# An antibody Fv against ribonuclease P protein component 1

Our target is archaeal ribonuclease P protein component 1: MKKRDFMRGEFIGLEVEVISSNHPGYIGLKGRIVDETKNTLRIEKNGVEKIIPKAGNEFMFTLNNEKIKIRGDEIQFRPEDRIKKIR

Our starting antibody Fv is: VH: EVQLVQSGAEVKKPGSSVKVSCKASGYTFDDYTIHWVRQAPGQGLEWIGEIYPKKGVTKYNQKFKDRATLTVDKSTSTAYMELSSLRSEDTAVYYCARLDIWSEYGPLDVWGQGTLVTVSS VL: DIQMTQSPSSVSASVGDRVTITCKASQSVGDFFAWYQQKPGKSPKLLIYKTATLQSGVPSRFSDSGSGTDFTLTISSLQPEDFATYFCQQSFLPPFTFGGGTKVEIK

Backbone model:
Amino acid sequence: MKKRDFMRGEFIGLEVEVISSNHPGYIGLKGRIVDETKNTLRIEKNGVEKIIPKAGNEFMFTLNNEKIKIRGDEIQFRPEDRIKKIR
Amino acid sequence: EVQLVQSGAEVKKPGSSVKVSCKASGYTFDDYTIHWVRQAPGQGLEWIGEIYPKKGVTKYNQKFKDRATLTVDKSTSTAYMELSSLRSEDTAVYYCARLDIWSEYGPLDVWGQGTLVTVSS
Amino acid sequence: DIQMTQSPSSVSASVGDRVTITCKASQSVGDFFAWYQQKPGKSPKLLIYKTATLQSGVPSRFSDSGSGTDFTLTISSLQPEDFATYFCQQSFLPPFTFGGGTKVEIK
Repeated sequence: MKKRDFMRGEFIGLEVEVISSNHPGYIGLKGRIVDETKNTLRIEKNGVEKIIPKAGNEFMFTLNNEKIKIRGDEIQFRPEDRIKKIR
Repeated sequence: EVQLVQSGAEVKKPGSSVKVSCKASGYTFDDYTIHWVRQAPGQGLEWIGEIYPKKGVTKYNQKFKDRATLTVDKSTSTAYMELSSLRSEDTAVYYCARLDIWSEYGPLDVWGQGTLVTVSS
Repeated sequence: DIQMTQSPSSVSASVGDRVTITCKASQSVGDFFAWYQQKPGKSPKLLIYKTATLQSGVPSRFSDSGSGTDFTLTISSLQPEDFATYFCQQSFLPPFTFGGGTKVEIK
């Protein structure tokens, strides 16, 4: 799947890992996306939720056993805007 | 009981170094970052940096990057802050504090008692 | 760096007064924001986080409001134990900067 096509898709339900971050404690955080705003992803693991800023973070998404690296700056849109506006 | 217990007060000469310890107990050391914050007499709080014990990754306030070194000893659940090339303006109380990496917004929920470092000739 | 501008720097008040302290971030920090209380000779104590979530054991007379850039801490009826210095802090991006502090003093 092309990176651009992935970035136009729905993120809720996908597995994600923070692989690089300006926040050292975020590196390696992994979970399932349960919500998204313009500036944040909310992930869940074992009933515990964490809100992670998109800015300053690089994410590894897993979809259909494919891993895709995305900088948070590239997806800094509201979900409905992201699906329409990324080219 | 969750505690962060710091080493005792120190008096240092200009140009020397200080290493402050922060021993954690009552929680899983790897699940929290340790932050270091200082407060000069009568002044506000200044963030020095943080360390993630599980991965050994650090982040420093640029102001301190050349002089501060943050380390951990996971076997003793102890964090250390070393500040080199001390000057009189480094006279302050130095605090360690923890941040739960899985907390929703990451506040500093537990603080050490503080360590007074006095730099004088 | 995100600048946290806190005002006023001090306030003189009496027991029972309503006290309002403001904090402004130089850019949006969302809800990645906390208030701390510091009594003389003591370490800071977490008071409120993620905007409007009181830390366990904090009296209900403490509240805050705001999101993004503008935040307000309110003490609805000041008590003797509330005379202290209050600091805001953003936890959005390092360095995790603090406001300059507000000292609440007896009038």

The site takes in the target's helical P24, G25 and Y26, strand residues including R42, K50, I51 and P53, and loop residues such as H23, I27 and N39. Binder residues always carry VH or VL, and numbering runs sequentially along each chain. Every structure and outcome here comes from prediction, with nothing measured. We compare each mutant with the best design so far, the reference.

1. VH S103T + VH G106D + VL F32Y seems to help predicted binding. The start has no reliable pose, but now VH D106 hydrogen-bonds to target Y26 and forms a salt bridge with K50, using a carboxylate that glycine lacks. VH T103 makes a backbone hydrogen bond to target K50, while VL Y32 bonds to the I51 backbone and rests on P53. We cannot separate their contributions, and all three enter the reference.

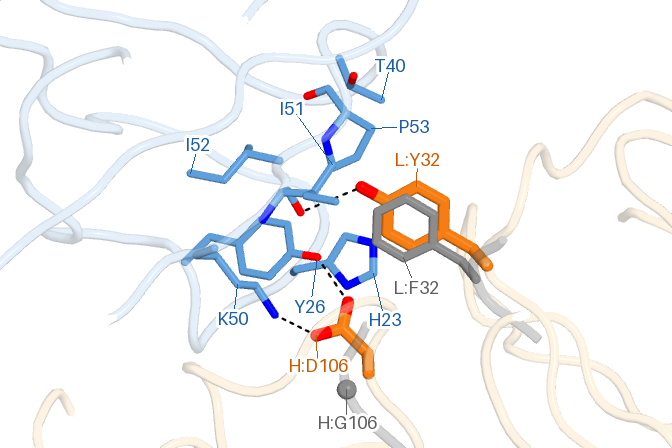
VL F32Y and VH G106D near target Y26, K50 and I51, with old side chains gray, new ones orange and target residues blue. The close-ups each come from a single predicted structure, whose polar contacts are dashed; the description keeps to bonds found in a majority of the models.

2. VH I101T + VH D106W + VL Y32F will presumably bind far more weakly than the reference. The model can no longer place the antibody. Losing the salt bridge to target K50 may matter, but the hydrophobic side chain on G25 and the hydroxyl bonded to I51 also go.

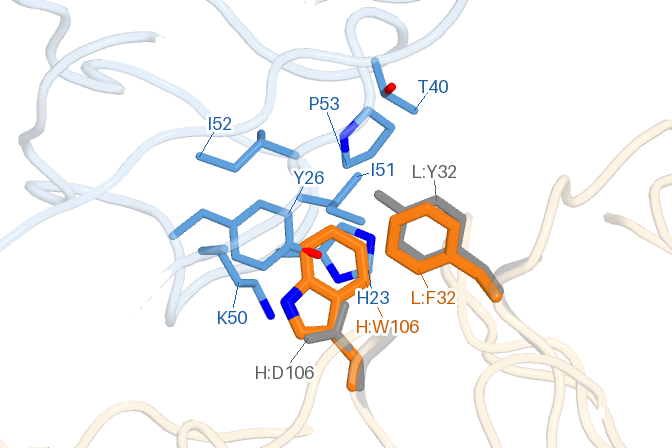
VH D106W and VL Y32F on the reference pose, near target Y26, K50 and I51.

3. Under VH D106E, predicted affinity falls sharply, and the pose becomes uncertain. The charge is unchanged and the side chain just one carbon longer, so engaging target Y26 and K50 probably depends on aspartate's shorter reach.

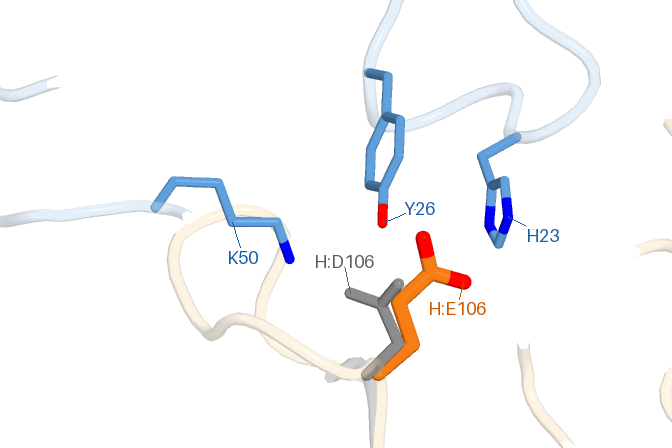
VH D106E on the reference pose, near target Y26 and K50.

4. Given VH Y52W + VH I101R + VH D106P, the model expects greatly diminished binding and finds no dependable pose. Tryptophan may crowd target P24 and G25, while arginine brings positive charge near K50 just as proline removes that lysine's acidic partner.

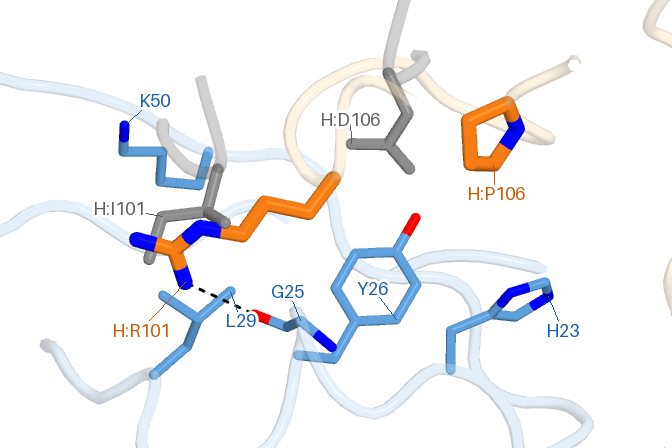
VH I101R and VH D106P near target G25, Y26 and K50.

5. For VH W102F + VL Y32F, the computed verdict is about even, so we keep the reference. The tryptophan lies across target L29, I43, K45, V48, E49 and K50, whereas its replacement only grazes V48. VL F32 gives up a hydrogen bond but sits against target I51 and P53. The contacts do not explain why so much lost packing costs so little.

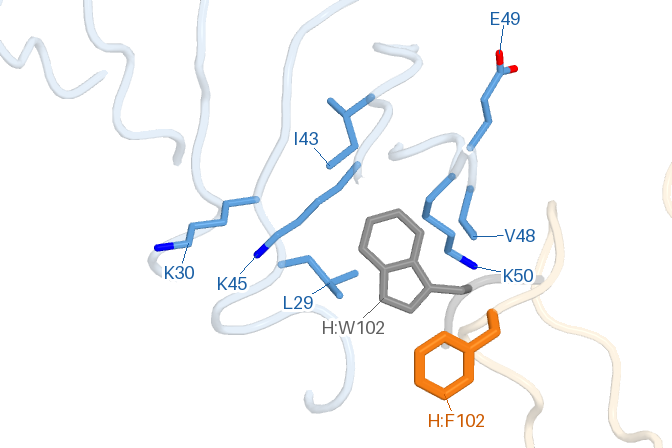
VH W102F near target L29, I43 and V48.

6. VH V57T seems to hurt predicted binding badly, leaving no clear pose. Valine nestles against target P24 and I27. Threonine has nearly the same shape, so the likely trouble is a hydroxyl in a nonpolar contact.

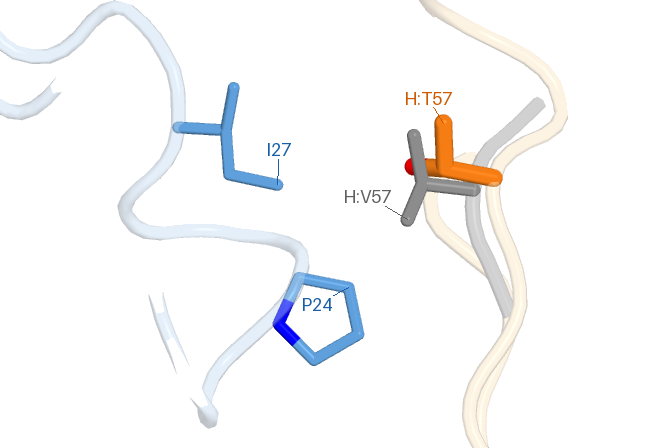
VH V57T on the reference pose, near target P24 and I27.

7. VH Y52L + VH V57L + VL F92W is expected to bind much more weakly, with no settled placement. The original VH pair covers target P24, G25 and I27, while VL F92 touches P53 and makes a backbone hydrogen bond to H23. The replacements are all hydrophobic, which suggests that shape matters too.

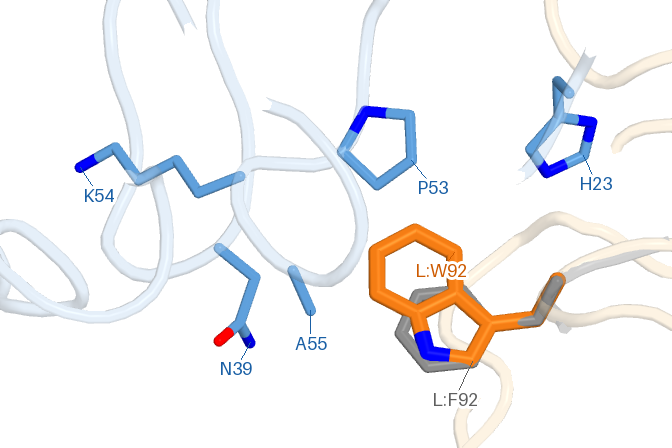
VL F92W on the reference pose, near target H23 and P53.

8. Under VH T33L, modelled affinity drops steeply, and the pose is in doubt. Threonine only brushes target G25, so lost contact hardly explains this. Perhaps leucine has too little room.

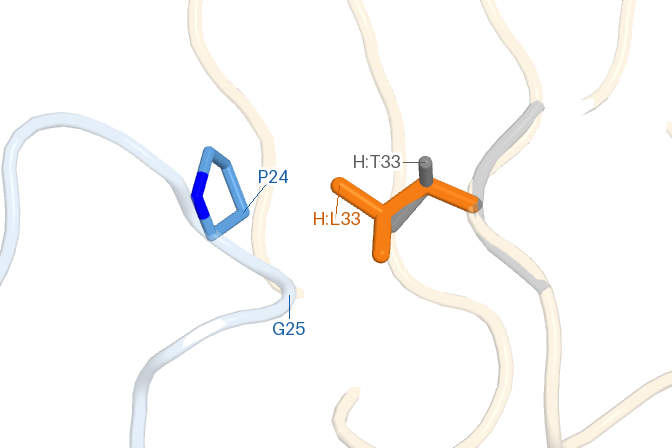
VH T33L on the reference pose, near target P24 and G25.

9. Given VH E50M + VH I101D, we expect much poorer binding, and no convincing complex emerges. In the reference, these residues lean on target P24 and G25 respectively. Burying aspartate in isoleucine's place could be costly, though the methionine may share the blame.

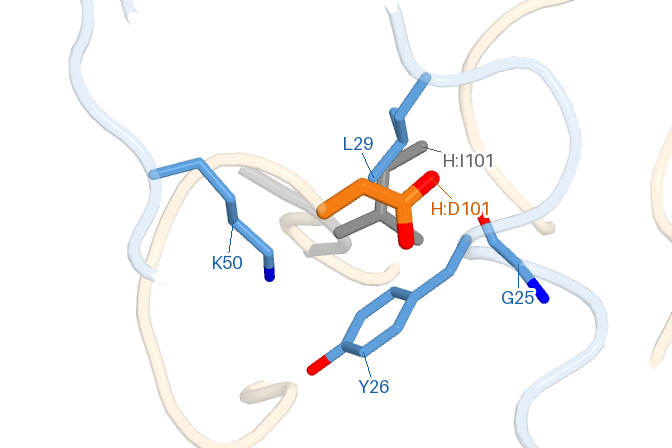
VH I101D near target G25, L29 and K50.

10. For VH I101F + VL Y32P + VL F92W, the computed verdict is strongly detrimental, with no trustworthy pose. Larger side chains may crowd target G25 and P53, and proline removes the tyrosine that bonds to the I51 backbone.

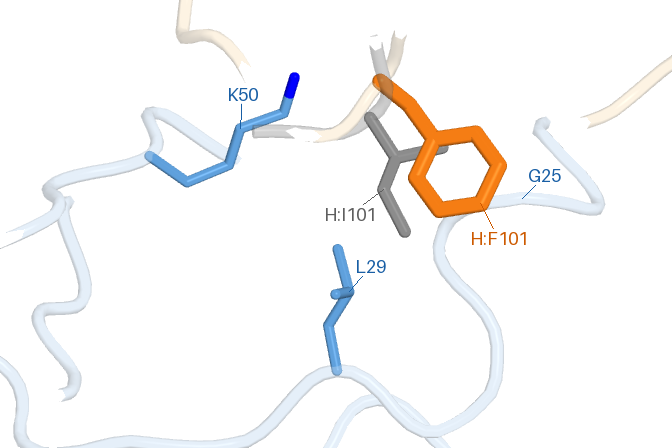
VH I101F near target G25, L29 and K50.

11. VH W102R + VH Y105N seems to damage predicted binding severely, and the placement turns unreliable. Two aromatics, one on the target patch around L29 and I43 and one on I51, give way to polar residues. Arginine may also be repelled by target K45 and K50.

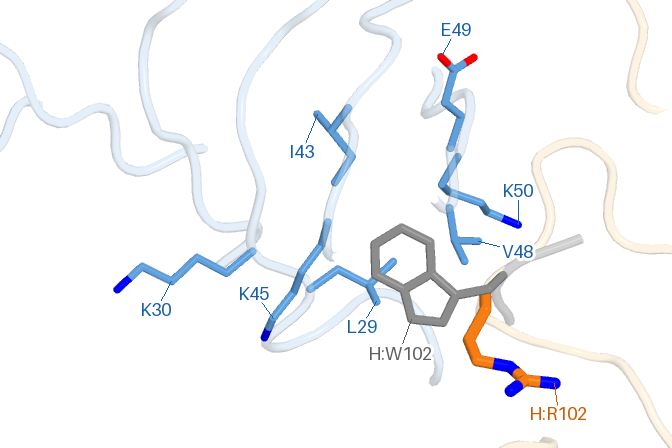
VH W102R on the reference pose, near target L29, K45 and K50.

12. VH Y52L + VH W102L + VL Y32F will presumably bind far less well, and its pose is unresolved. The VL change is tolerated in mutant 5, so suspicion falls on the lost VH rings, one over target P24 and G25, the other over the L29 patch.

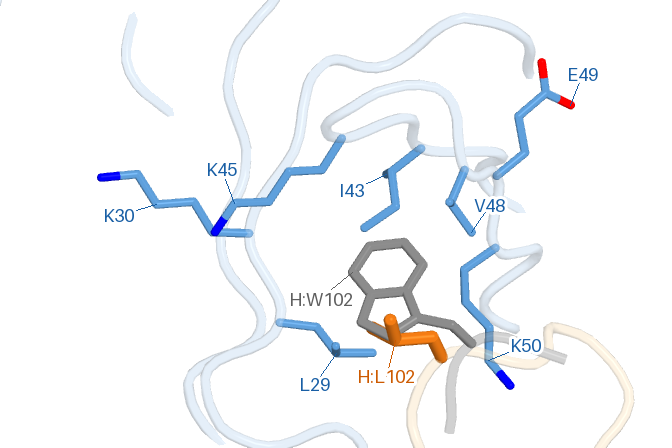
VH W102L on the reference pose, near target L29, I43 and V48.

13. Under VH K55T + VH Y105R + VL Y32R, predicted affinity goes down, with no firm pose. The lysine only skims target I27, while the tyrosines cover I51 and P53, a nonpolar surface that probably suits two arginines poorly.

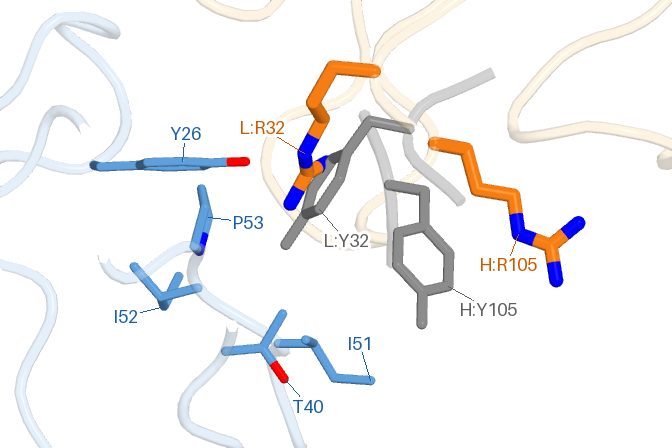
VL Y32R and VH Y105R near target I51 and P53.

14. Given VH Y52L + VH E104I, the model expects sharply reduced binding and cannot settle on a pose. VH E104 touches target I51 and forms a salt bridge with R42, though it lies near the like-charged E49. Any relief from that repulsion is apparently outweighed by losing the bridge, the ring on target P24, or both.

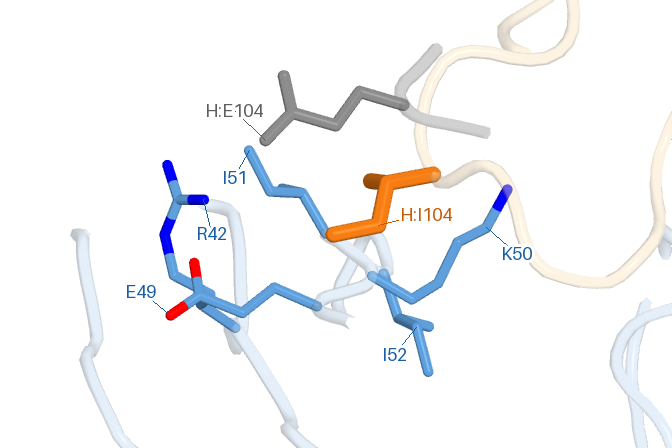
VH E104I on the reference pose, near target R42, E49 and I51.

15. VH T103D + VH Y105M is computed to be very harmful, leaving the complex ill defined. Aspartate may disturb the loop where it makes a backbone hydrogen bond to target K50, and methionine replaces the ring on I51. Either could be responsible.

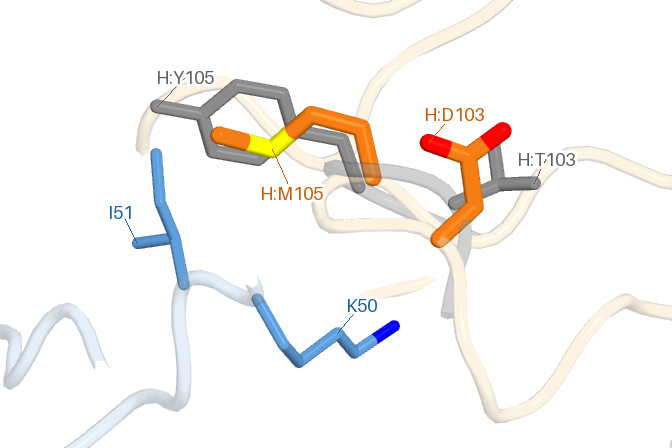
VH T103D and VH Y105M on the reference pose, near target K50 and I51.

16. VH T103S seems to help predicted binding greatly, and this return to the starting serine becomes our reference. Both residues make the same backbone hydrogen bond to target K50, so the contacts leave the gain unexplained. The loop may sit more easily without threonine's extra methyl.

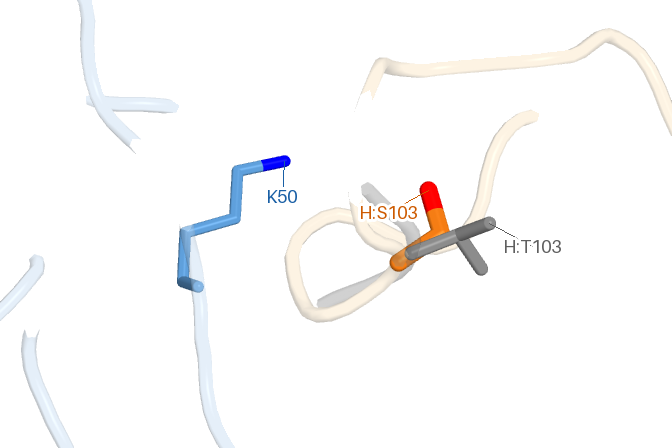
VH T103S beside target K50.

17. VH K59A + VH S103Q is predicted to bind far more weakly than this reference, with no secure pose. Alanine trims away a side chain lying against target P24, and glutamine adds bulk by K50. This fits a preference for serine at VH 103, without isolating it.

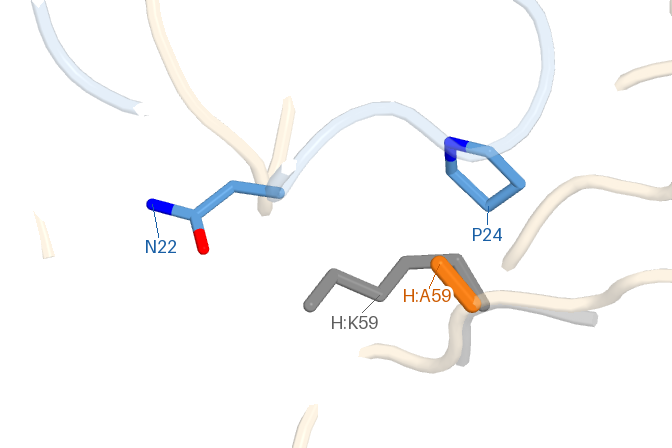
VH K59A near target N22 and P24.

18. Under VL G30E + VL Y32F, predicted affinity goes up, and we keep both changes. Glycine has no consistent contact, whereas glutamate hydrogen-bonds to target N39 and lies against N39 and T40. Phenylalanine trades the bond to target I51 for packing there, and still touches P53. The added contacts plausibly explain the gain, but neither change is tested alone.

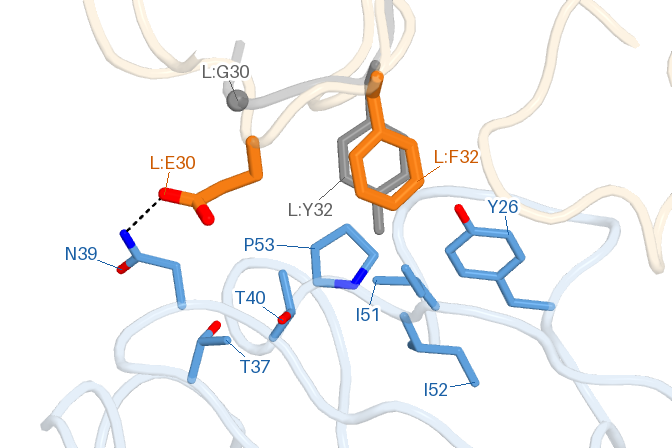
VL G30E and VL Y32F near target N39, T40, I51 and P53.

That last mutant is our best design overall: VH: EVQLVQSGAEVKKPGSSVKVSCKASGYTFDDYTIHWVRQAPGQGLEWIGEIYPKKGVTKYNQKFKDRATLTVDKSTSTAYMELSSLRSEDTAVYYCARLDIWSEYDPLDVWGQGTLVTVSS VL: DIQMTQSPSSVSASVGDRVTITCKASQSVEDFFAWYQQKPGKSPKLLIYKTATLQSGVPSRFSDSGSGTDFTLTISSLQPEDFATYFCQQSFLPPFTFGGGTKVEIK

It differs from the start only by VH G106D + VL G30E, yet it has a well-defined modelled interface and is predicted to bind far better.

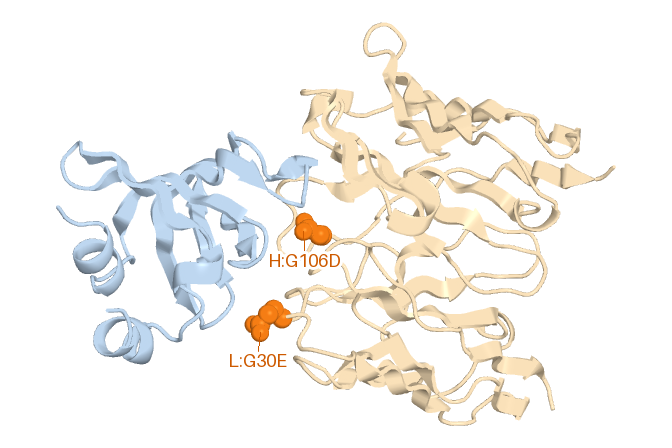
The final complex, with the target pale blue, the binder pale orange and side chains that differ from the start as orange spheres.

So what does this target want? Around its K50, the predictions favor aspartate at VH 106, which also engages target Y26, and backbone hydrogen bonds involving a hydrophobic VH I101 and a small VH S103. Nearby, acidic VH E104 pairs with target R42. The target's L29 patch appears to suit an aromatic at VH 102, either tryptophan or possibly phenylalanine.

The predictions also favor rings at VH 105, VL 32 and VL 92 over target I51 and P53, and glutamate at VL 30 reaching N39, at least alongside VL F32. Around target P24, they favor keeping aromatic VH Y52 and nonpolar VH V57, flanked by VH E50 and VH K59.

The clearest things to avoid come from single changes: a longer acid at VH 106, a hydroxyl at VH 57, leucine's bulk at VH 33 and an extra methyl at VH 103. Less directly, the combined mutants argue against replacing the interface's rings with charged, polar or aliphatic side chains.